# A nanobody against NADH dehydrogenase subunit E

The target was NADH dehydrogenase subunit E from Halanaerobium.

Target sequence: MDEIIICVGSSCHLKGAEKVIEIFKEEKAKNNLDNIKISGSFCQGNCTEGVNIEINGQKIEAVNEENAGKIFKKHLLSDQNE

Starting nanobody, numbered sequentially along the chain: QLQLVETGGGLVKPGGSLRLSCVVSGFTISGYTMAWVRQAPGKELEWVSPIYPRLEFPIYEDSVKGRFTISTDNAKNTLYLQMSSLKPEDTAVYYCAREKDFLGSRIADHWGQGTQVTVSS

A model of the two together, with the target as the first chain:
């Protein structure tokens, strides 16, 4: 089971967390990845460059509407293509 | 007017389960951010499980993660909190709330009356 955790709160809201959530849900649906869990975590005050997330325990910073799709594909689809 | 009504509280032994419900009238929950919030005796309010119902996207407080599950029935305009593996420290009044601005803001503009959950031998 793959897991995506997205930071939410006032800083992450201003950095576009809702758009990042939408993109990740859309990518999950498009690729029929029912084995991916997407949920939120309360912001810990470190969202200065964009939205902070974790994918399978790996922390990824500066996520935004422009790069969310690439990050999803890089971390969750590359192994499936192999 | 706007009304949020919590039900399902009660007395339960440690390790037990309860399912809380919040029936909402006066607004559509899928247009807002909602939350379960609790207050234990003598403690501050704790945002247990905010949710963005339109996206079915929940947040869980670390102390309840894995034990509590928030869900929604948007057609019935109702929020649920399934609680399992209950501990004495889960004893609190549980409130259904609408967050004022955005998911995880921890600022509510509308509250229910609350439902008491007591976890005790």
């Amino acid at each position: 089971m793959d897991e995506i955790i997205i930071c939410v709160g006032s800083s992450c809201h201003l950095k576009g967390a809702e758009k990042v959530i939408e993109i990740f849900k859309e990518e999950k649906a498009k690729n029929n990845l029912d084995n991916i869990k997407i949920s939120g975590s309360f912001c810990q005050g470190n969202c200065t460059e964009g939205v902070n997330i974790e994918i399978n325990g790996q922390k990824i910073e500066a996520v935004n509407e422009e790069n969310a799709g690439k990050i999803f594909k890089k971390h969750l689809l590359s192994d499936q293509n192999e | 007017q706007l009304q949020l009504v919590e039900t399902g509280g009660g007395l339960v032994k440690p390790g037990g389960s309860l399912r809380l419900s919040c029936v909402v009238s006066g607004f559509t929950i899928s247009g807002y951010t909602m939350a379960w919030v609790r207050q234990a005796p003598g403690k501050e309010l704790e945002w247990v499980s905010p949710i963005y119902p339109r996206l079915e996207f929940p947040i869980y407080e670390d102390s309840v993660k894995g034990r509590f599950t928030i869900s929604t029935d948007n057609a019935k305009n109702t929020l649920y909190l399934q609680m399992s593996s209950l501990k004495p420290e889960d004893t609190a009044v549980y409130y259904c709330a609408r967050e004022k601005d955005f998911l995880g803001s921890r600022i509510a503009d509308h509250w229910g009356q609350g439902t008491q959950v007591t976890v005790s031998s």

All structures and outcomes described here were computed predictions, not laboratory measurements.

## CDR2 and CDR3 across the target's helices and strands

The first mutant combined Y52H+G104F. In the starting binder, Y52 of CDR2 rested against target E18, while G104 of CDR3 grazed target V8, G9 and F42. With Y52H+G104F, the predicted affinity for the target fell. No reliable bound arrangement emerged, so contacts could not explain the loss, and neither replacement could be singled out. The starting design remained the parent sequence.

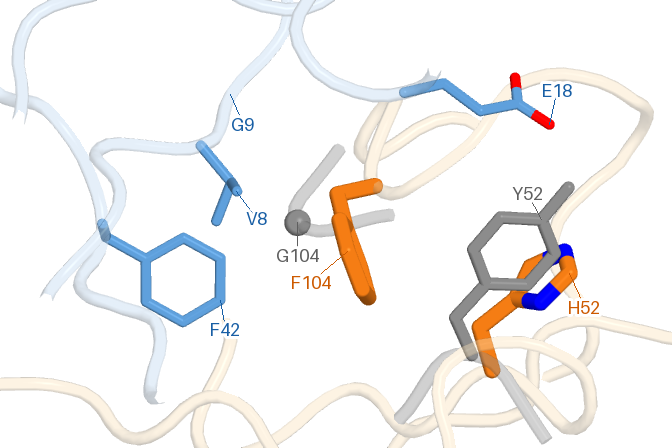
Y52H+G104F near target V8, G9, E18 and F42, with old side chains gray, new ones orange and target residues blue. Each close-up shows one of several predicted models, with close polar atoms joined by dashes; the description keeps to bonds found in a majority of the models.

Y52L+E56D changed the same tyrosine beside target E18, together with a CDR2 glutamate that brushed target K25. With both applied, predicted binding was enhanced, and this mutant became the parent sequence. L52 had no consistent partner in this model, while D56 gained a backbone hydrogen bond to target K25. The shorter side chains may have let the loop settle against the helix, although their contributions were not separated.

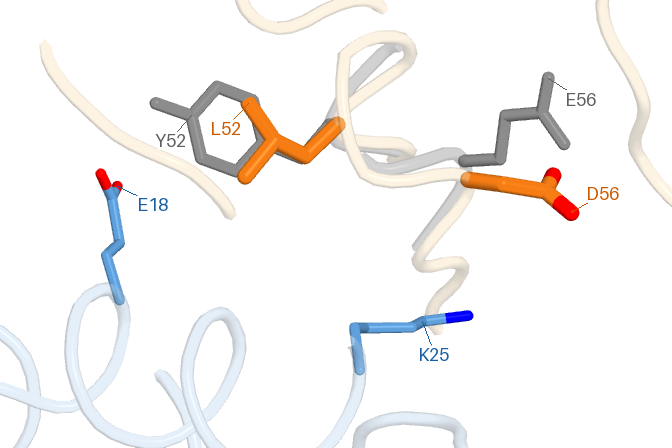
Y52L+E56D beside target E18 and K25.

I59Y replaced a CDR2 isoleucine that lay against the target's strand residues V8, G40, S41 and F42. The replacement seemed to hurt modelled binding and was dropped. Y59 kept only target G40 and S41, and binder P50 lost its contact with target F42. A long, flat ring probably fitted this surface less well than a compact, branched side chain.

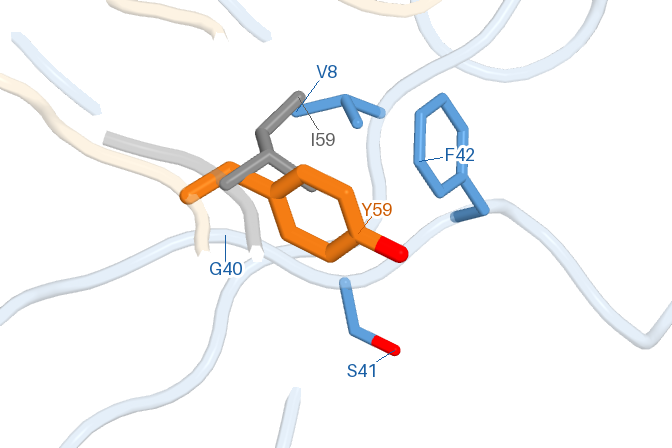
I59Y with target V8, G40, S41 and F42.

P53V+F102Y altered a CDR2 proline with no stable target contact and a CDR3 phenylalanine that touched target G9, S10 and H13. The computed effect on binding was favorable, and both replacements entered the parent sequence. V53 also lacked a regular partner, and Y102 lay against target S10 and H13. These contacts did not explain the gain. A hydroxyl might have suited that polar patch, or removing proline might have relaxed CDR2.

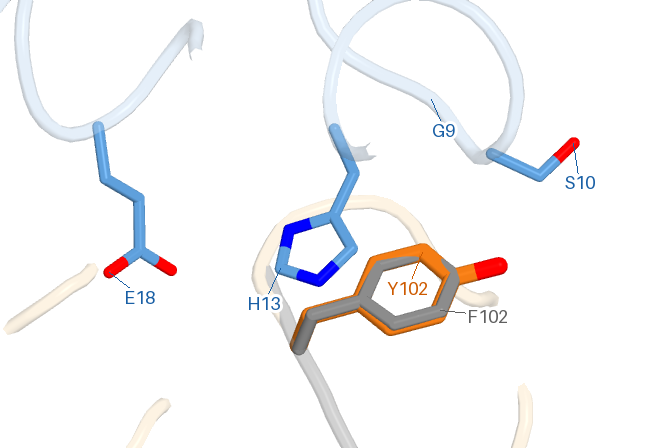
F102Y with target G9, S10, H13 and E18.

## CDR2 on the strand surface

I59Y+Y102F changed the isoleucine over target V8, G40, S41 and F42, and removed the hydroxyl from the ring beside target S10 and H13. Relative to the parent sequence, this mutant reduced predicted binding and was set aside. Both new residues kept their predecessors' partners, so no missing contact accounted for the loss. The earlier result with I59Y alone made that replacement a likely contributor.

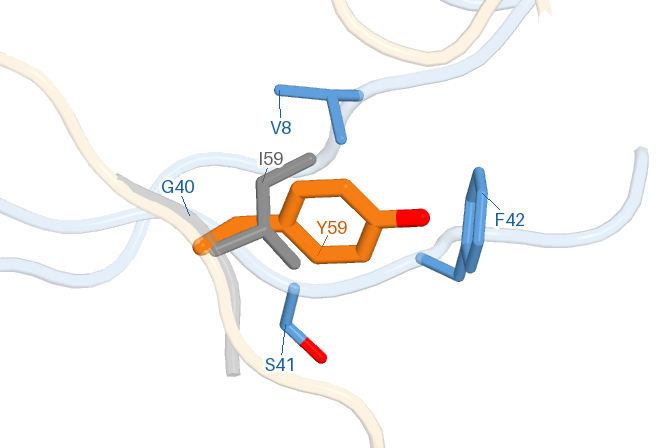
I59Y among target V8, G40, S41 and F42.

F57H+Y102H put histidine at two aromatic positions. Binder F57 had touched I6, I38, S39 and G40 on the target's strands and I21 on its helix, while Y102 had touched target S10 and H13. The model indicated a greatly weakened interface, and the parent sequence was kept. H57 retained the same neighbors, but H102 reached only target H13. A polar ring among isoleucines was plausibly costly, though the CDR3 change may have added to the loss.

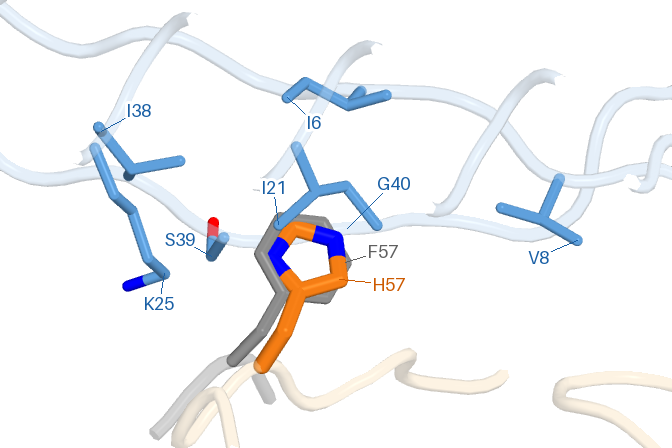
F57H amid target I6, V8, I21, K25 and I38 to G40.

I59Q placed an amide where isoleucine had covered target V8, G40, S41 and F42. With I59Q, the computed affinity fell, so isoleucine stayed. Glutamine reached only target G40 and F42. Its flexible, polar side chain was probably a poor substitute for hydrocarbon next to the target's valine and phenylalanine.

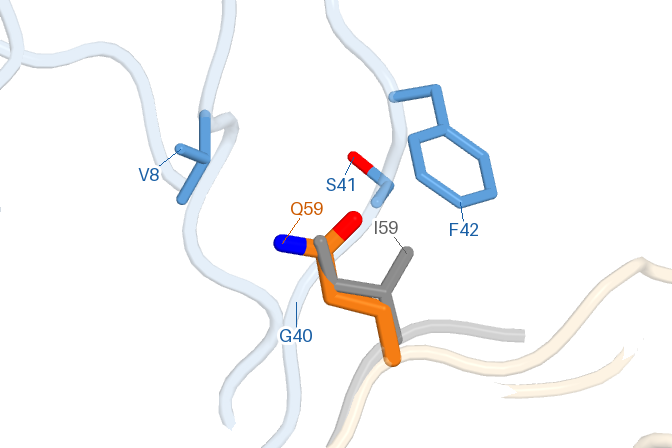
I59Q with target V8, G40, S41 and F42.

F57M+I59Y changed both the phenylalanine among target I6, I21 and I38 and the isoleucine spanning target V8 and G40 to F42. With the pair applied, predicted binding was sharply reduced, and neither was retained. The model could not place the binder with confidence. The loss exceeded that seen earlier for I59Y alone, suggesting that flexible methionine could not stand in for the rigid ring.

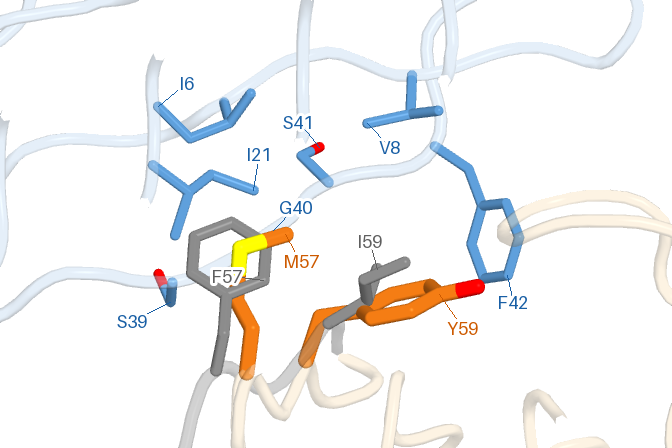
F57M+I59Y near target I6, V8, I21 and S39 to F42.

## Around target G40, F42 and K25

P58W+Y102L replaced a CDR2 proline that touched target S39 and shared a main-chain hydrogen bond with target G40, along with the tyrosine beside target S10 and H13. The pair seemed to hurt predicted binding and was discarded. W58 preserved the hydrogen bond but lost the S39 contact, and L102 made no lasting contact. Leucine may have lacked the reach and flat face of the aromatic ring, though tryptophan could also have contributed.

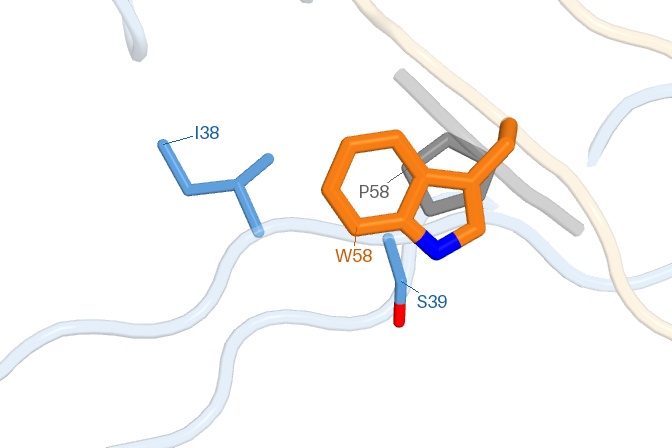
P58W beside target I38 and S39.

P50W+R106L altered two binder residues, in CDR2 and CDR3 respectively, that both leaned on target F42. The modelled effect on binding was unfavorable, leaving the parent sequence unchanged. W50 still met F42, but L106 had no steady partner. Binder L103 gained a contact with target L14, while D56 lost its hydrogen bond to target K25. These distant changes suggested that the pair had shifted how the binder sat.

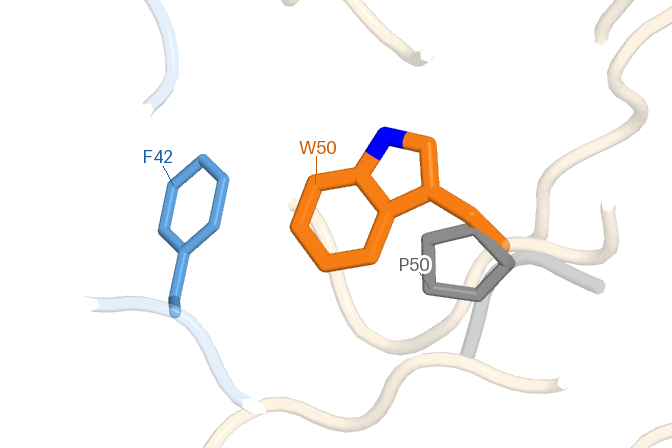
P50W beside target F42.

L55W+D56Y enlarged two CDR2 residues that each made a backbone hydrogen bond to target K25, with L55 also touching target I21 and E22. Compared with the parent sequence, the mutant reduced expected binding and was not kept. Both hydrogen bonds survived, but W55 lay against target E22, K25 and E26, away from I21, and binder R54 lost its salt bridge to target E22. The bulky rings may have cost both a hydrophobic contact and a useful charge pair.

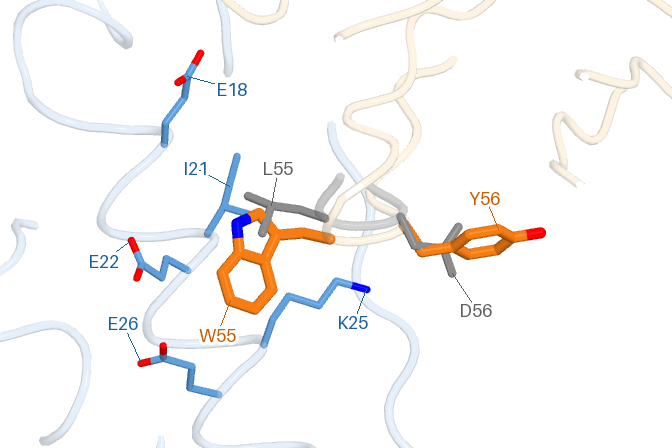
L55W+D56Y along target E18, I21, E22, K25 and E26.

I59Y was then tested alone in the current parent sequence, where isoleucine still covered target V8, G40, S41 and F42. The model indicated a weaker interface, and tyrosine was again rejected. Y59 missed target V8, and binder P58 came away from target S39. The contacts of Y59 varied between mutants, so poor overall fit was a likelier cause than any single lost partner.

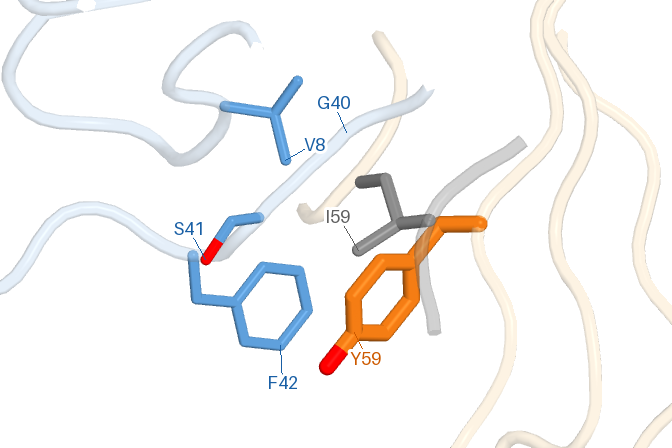
I59Y against target V8 and G40 to F42.

P58S removed the proline ring beside target S39, at the position hydrogen-bonded to target G40. With P58S, the predicted affinity stayed about where it was, and the parent sequence kept proline. Serine lost the S39 contact but maintained the bond between the two backbones. The ring and its packing therefore appeared dispensable.

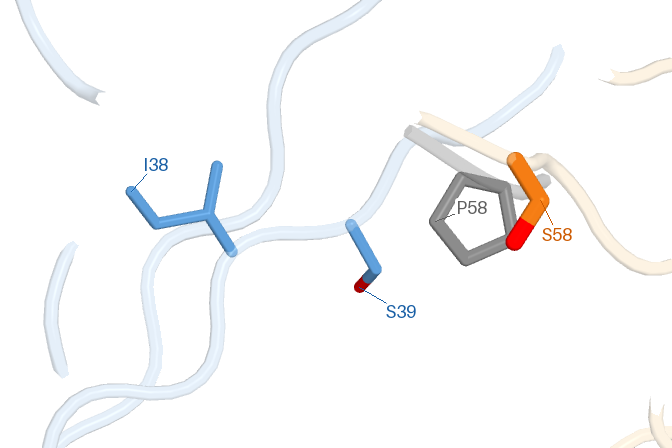
P58S beside target I38 and S39.

## The hydrophobic patch between helix and strands

L52I+F57Y changed binder L52, which in this parent sequence touched target E18, and added a hydroxyl to the ring among target I6, I21 and I38 to G40. With both applied, modelled binding was greatly reduced, and the mutant was dropped. No dependable complex was obtained. Burying a hydroxyl among isoleucines could have been expensive, but the altered branching at position 52 could not be excluded as a cause.

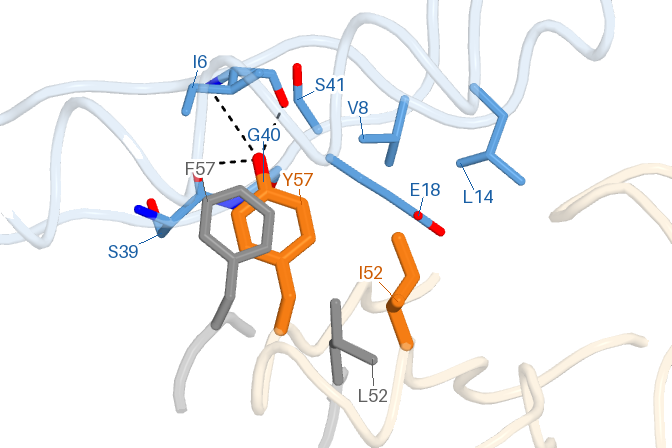
L52I+F57Y near target I6, V8, L14, E18 and S39 to S41.

F57L changed only the phenylalanine bridging target I21 and the strand residues I6 and I38 to G40. It seemed to hurt predicted binding severely, and phenylalanine was retained. Leucine no longer reached target I6. Although binder L55 gained a contact with target E18, binder R54, D56 and R106 lost their respective links to target E22, K25 and F42. Hydrophobicity alone was apparently insufficient, and the full ring may have seated the rest of the interface.

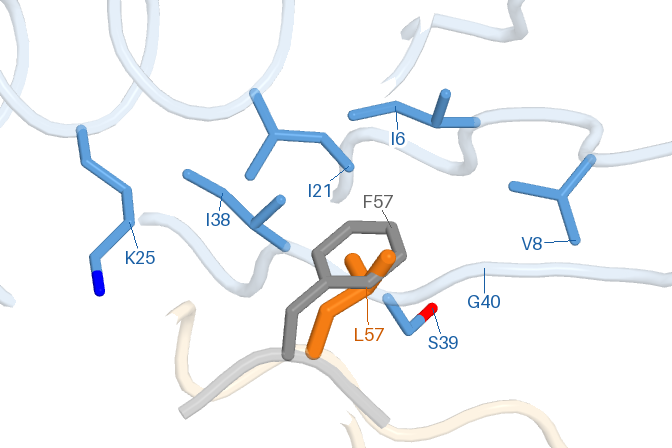
F57L amid target I6, V8, I21, K25 and I38 to G40.

F57V+I59N shortened the side chain facing target I6, I21 and I38, and made the one over target V8 and F42 polar. The computed effect on binding was strongly unfavorable, so the parent sequence stood. The binder's placement was too uncertain to assign contacts. A loss of hydrophobic cover at both sites would have been consistent with F57L and I59Q.

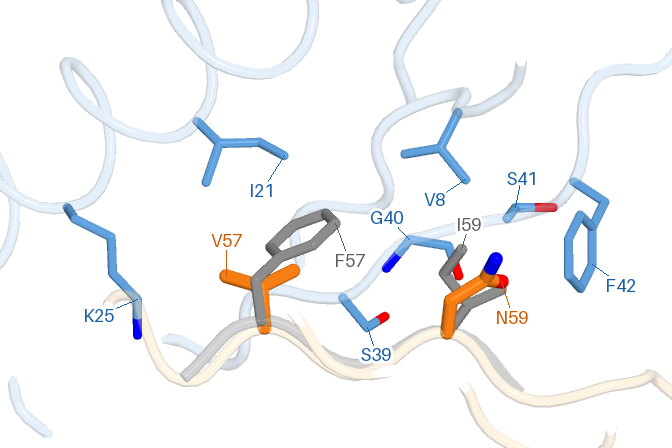
F57V+I59N near target V8, I21, K25 and S39 to F42.

## CDR3 and the neighboring strands

P58W+R106M replaced the proline beside target S39 and G40 and the arginine resting on target F42. Relative to the parent sequence, the mutant reduced predicted binding and was set aside. W58 kept its main-chain bond to G40 but lost S39, while M106 still touched F42. Since serine had lost the same contact harmlessly, the bulk of tryptophan was a more plausible cause.

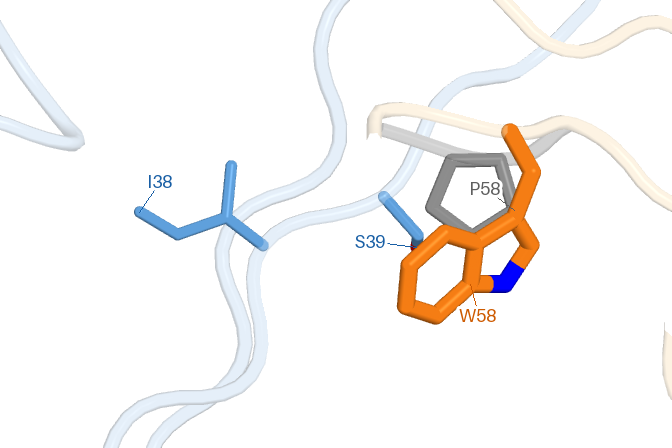
P58W next to target I38 and S39.

R106M alone removed the charge from the CDR3 side chain lying on target F42. The model left the interface about as strong as before, and arginine remained in the parent sequence. Methionine maintained the contact, suggesting that a long side chain mattered more here than charge. This also pointed to P58W as the source of the preceding loss.

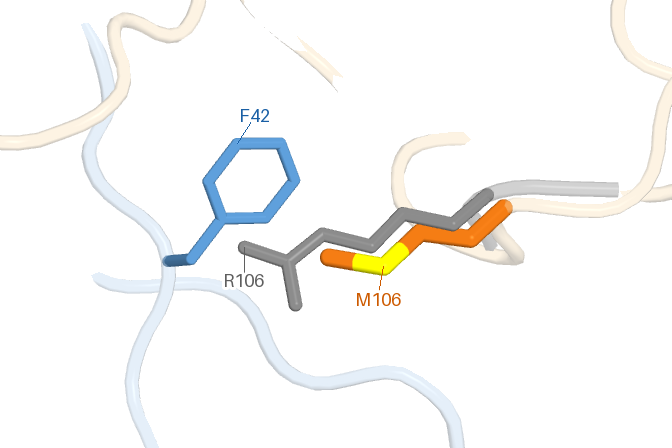
R106M beside target F42.

L103P replaced a CDR3 leucine that only skimmed target V8, G9, E18 and I21. With L103P, the predicted affinity rose greatly, and the mutant became the parent sequence. P103 itself made only glancing contact with target V8, G9 and E18, but neighboring Y102 gained a contact with target G9. Because proline restricts the backbone, it may have held CDR3 in a shape suited to the target.

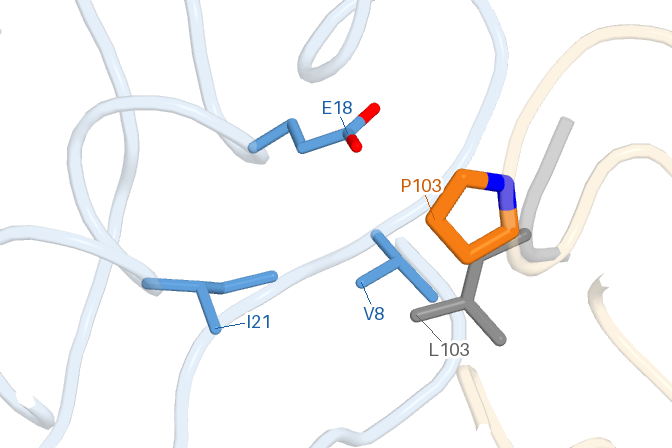
L103P near target V8, E18 and I21.

## The interface as a whole

The best design carried Y52L+P53V+E56D+F102Y+L103P. Its complex was modelled with confidence, and its predicted binding was far better than that of the starting nanobody.

Final sequence: QLQLVETGGGLVKPGGSLRLSCVVSGFTISGYTMAWVRQAPGKELEWVSPILVRLDFPIYEDSVKGRFTISTDNAKNTLYLQMSSLKPEDTAVYYCAREKDYPGSRIADHWGQGTQVTVSS

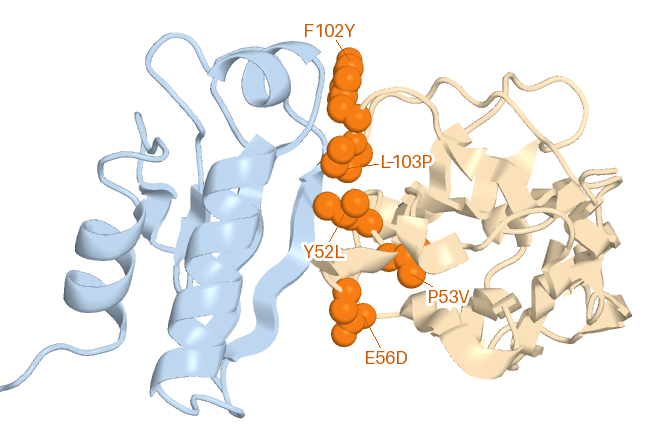
The final complex, with the target pale blue, the binder pale orange and side chains differing from the start as orange spheres.

The predictions favored a hydrophobic center in CDR2, with phenylalanine at binder position 57 among target I6, V8, I21 and I38, and isoleucine at 59 over target V8 and F42. Polar links surrounded it in the final model. The backbones of binder P58 and Y60 bonded to target G40, binder L55 and D56 made backbone hydrogen bonds to target K25, and salt bridges joined binder R54 to target E18 and E22 and binder K65 to target E3.

In CDR3, the predictions favored proline at 103, the only gain traced to a single replacement, beside a tyrosine at 102 that lay against target G9, S10 and H13 and hydrogen-bonded to the S10 backbone. They tolerated serine at binder position 58 and methionine at 106. They disfavored every mutant that replaced F57, as well as tyrosine or an amide at 59. On the less direct evidence of paired replacements, they also argued against tryptophan at 50, 55 or 58.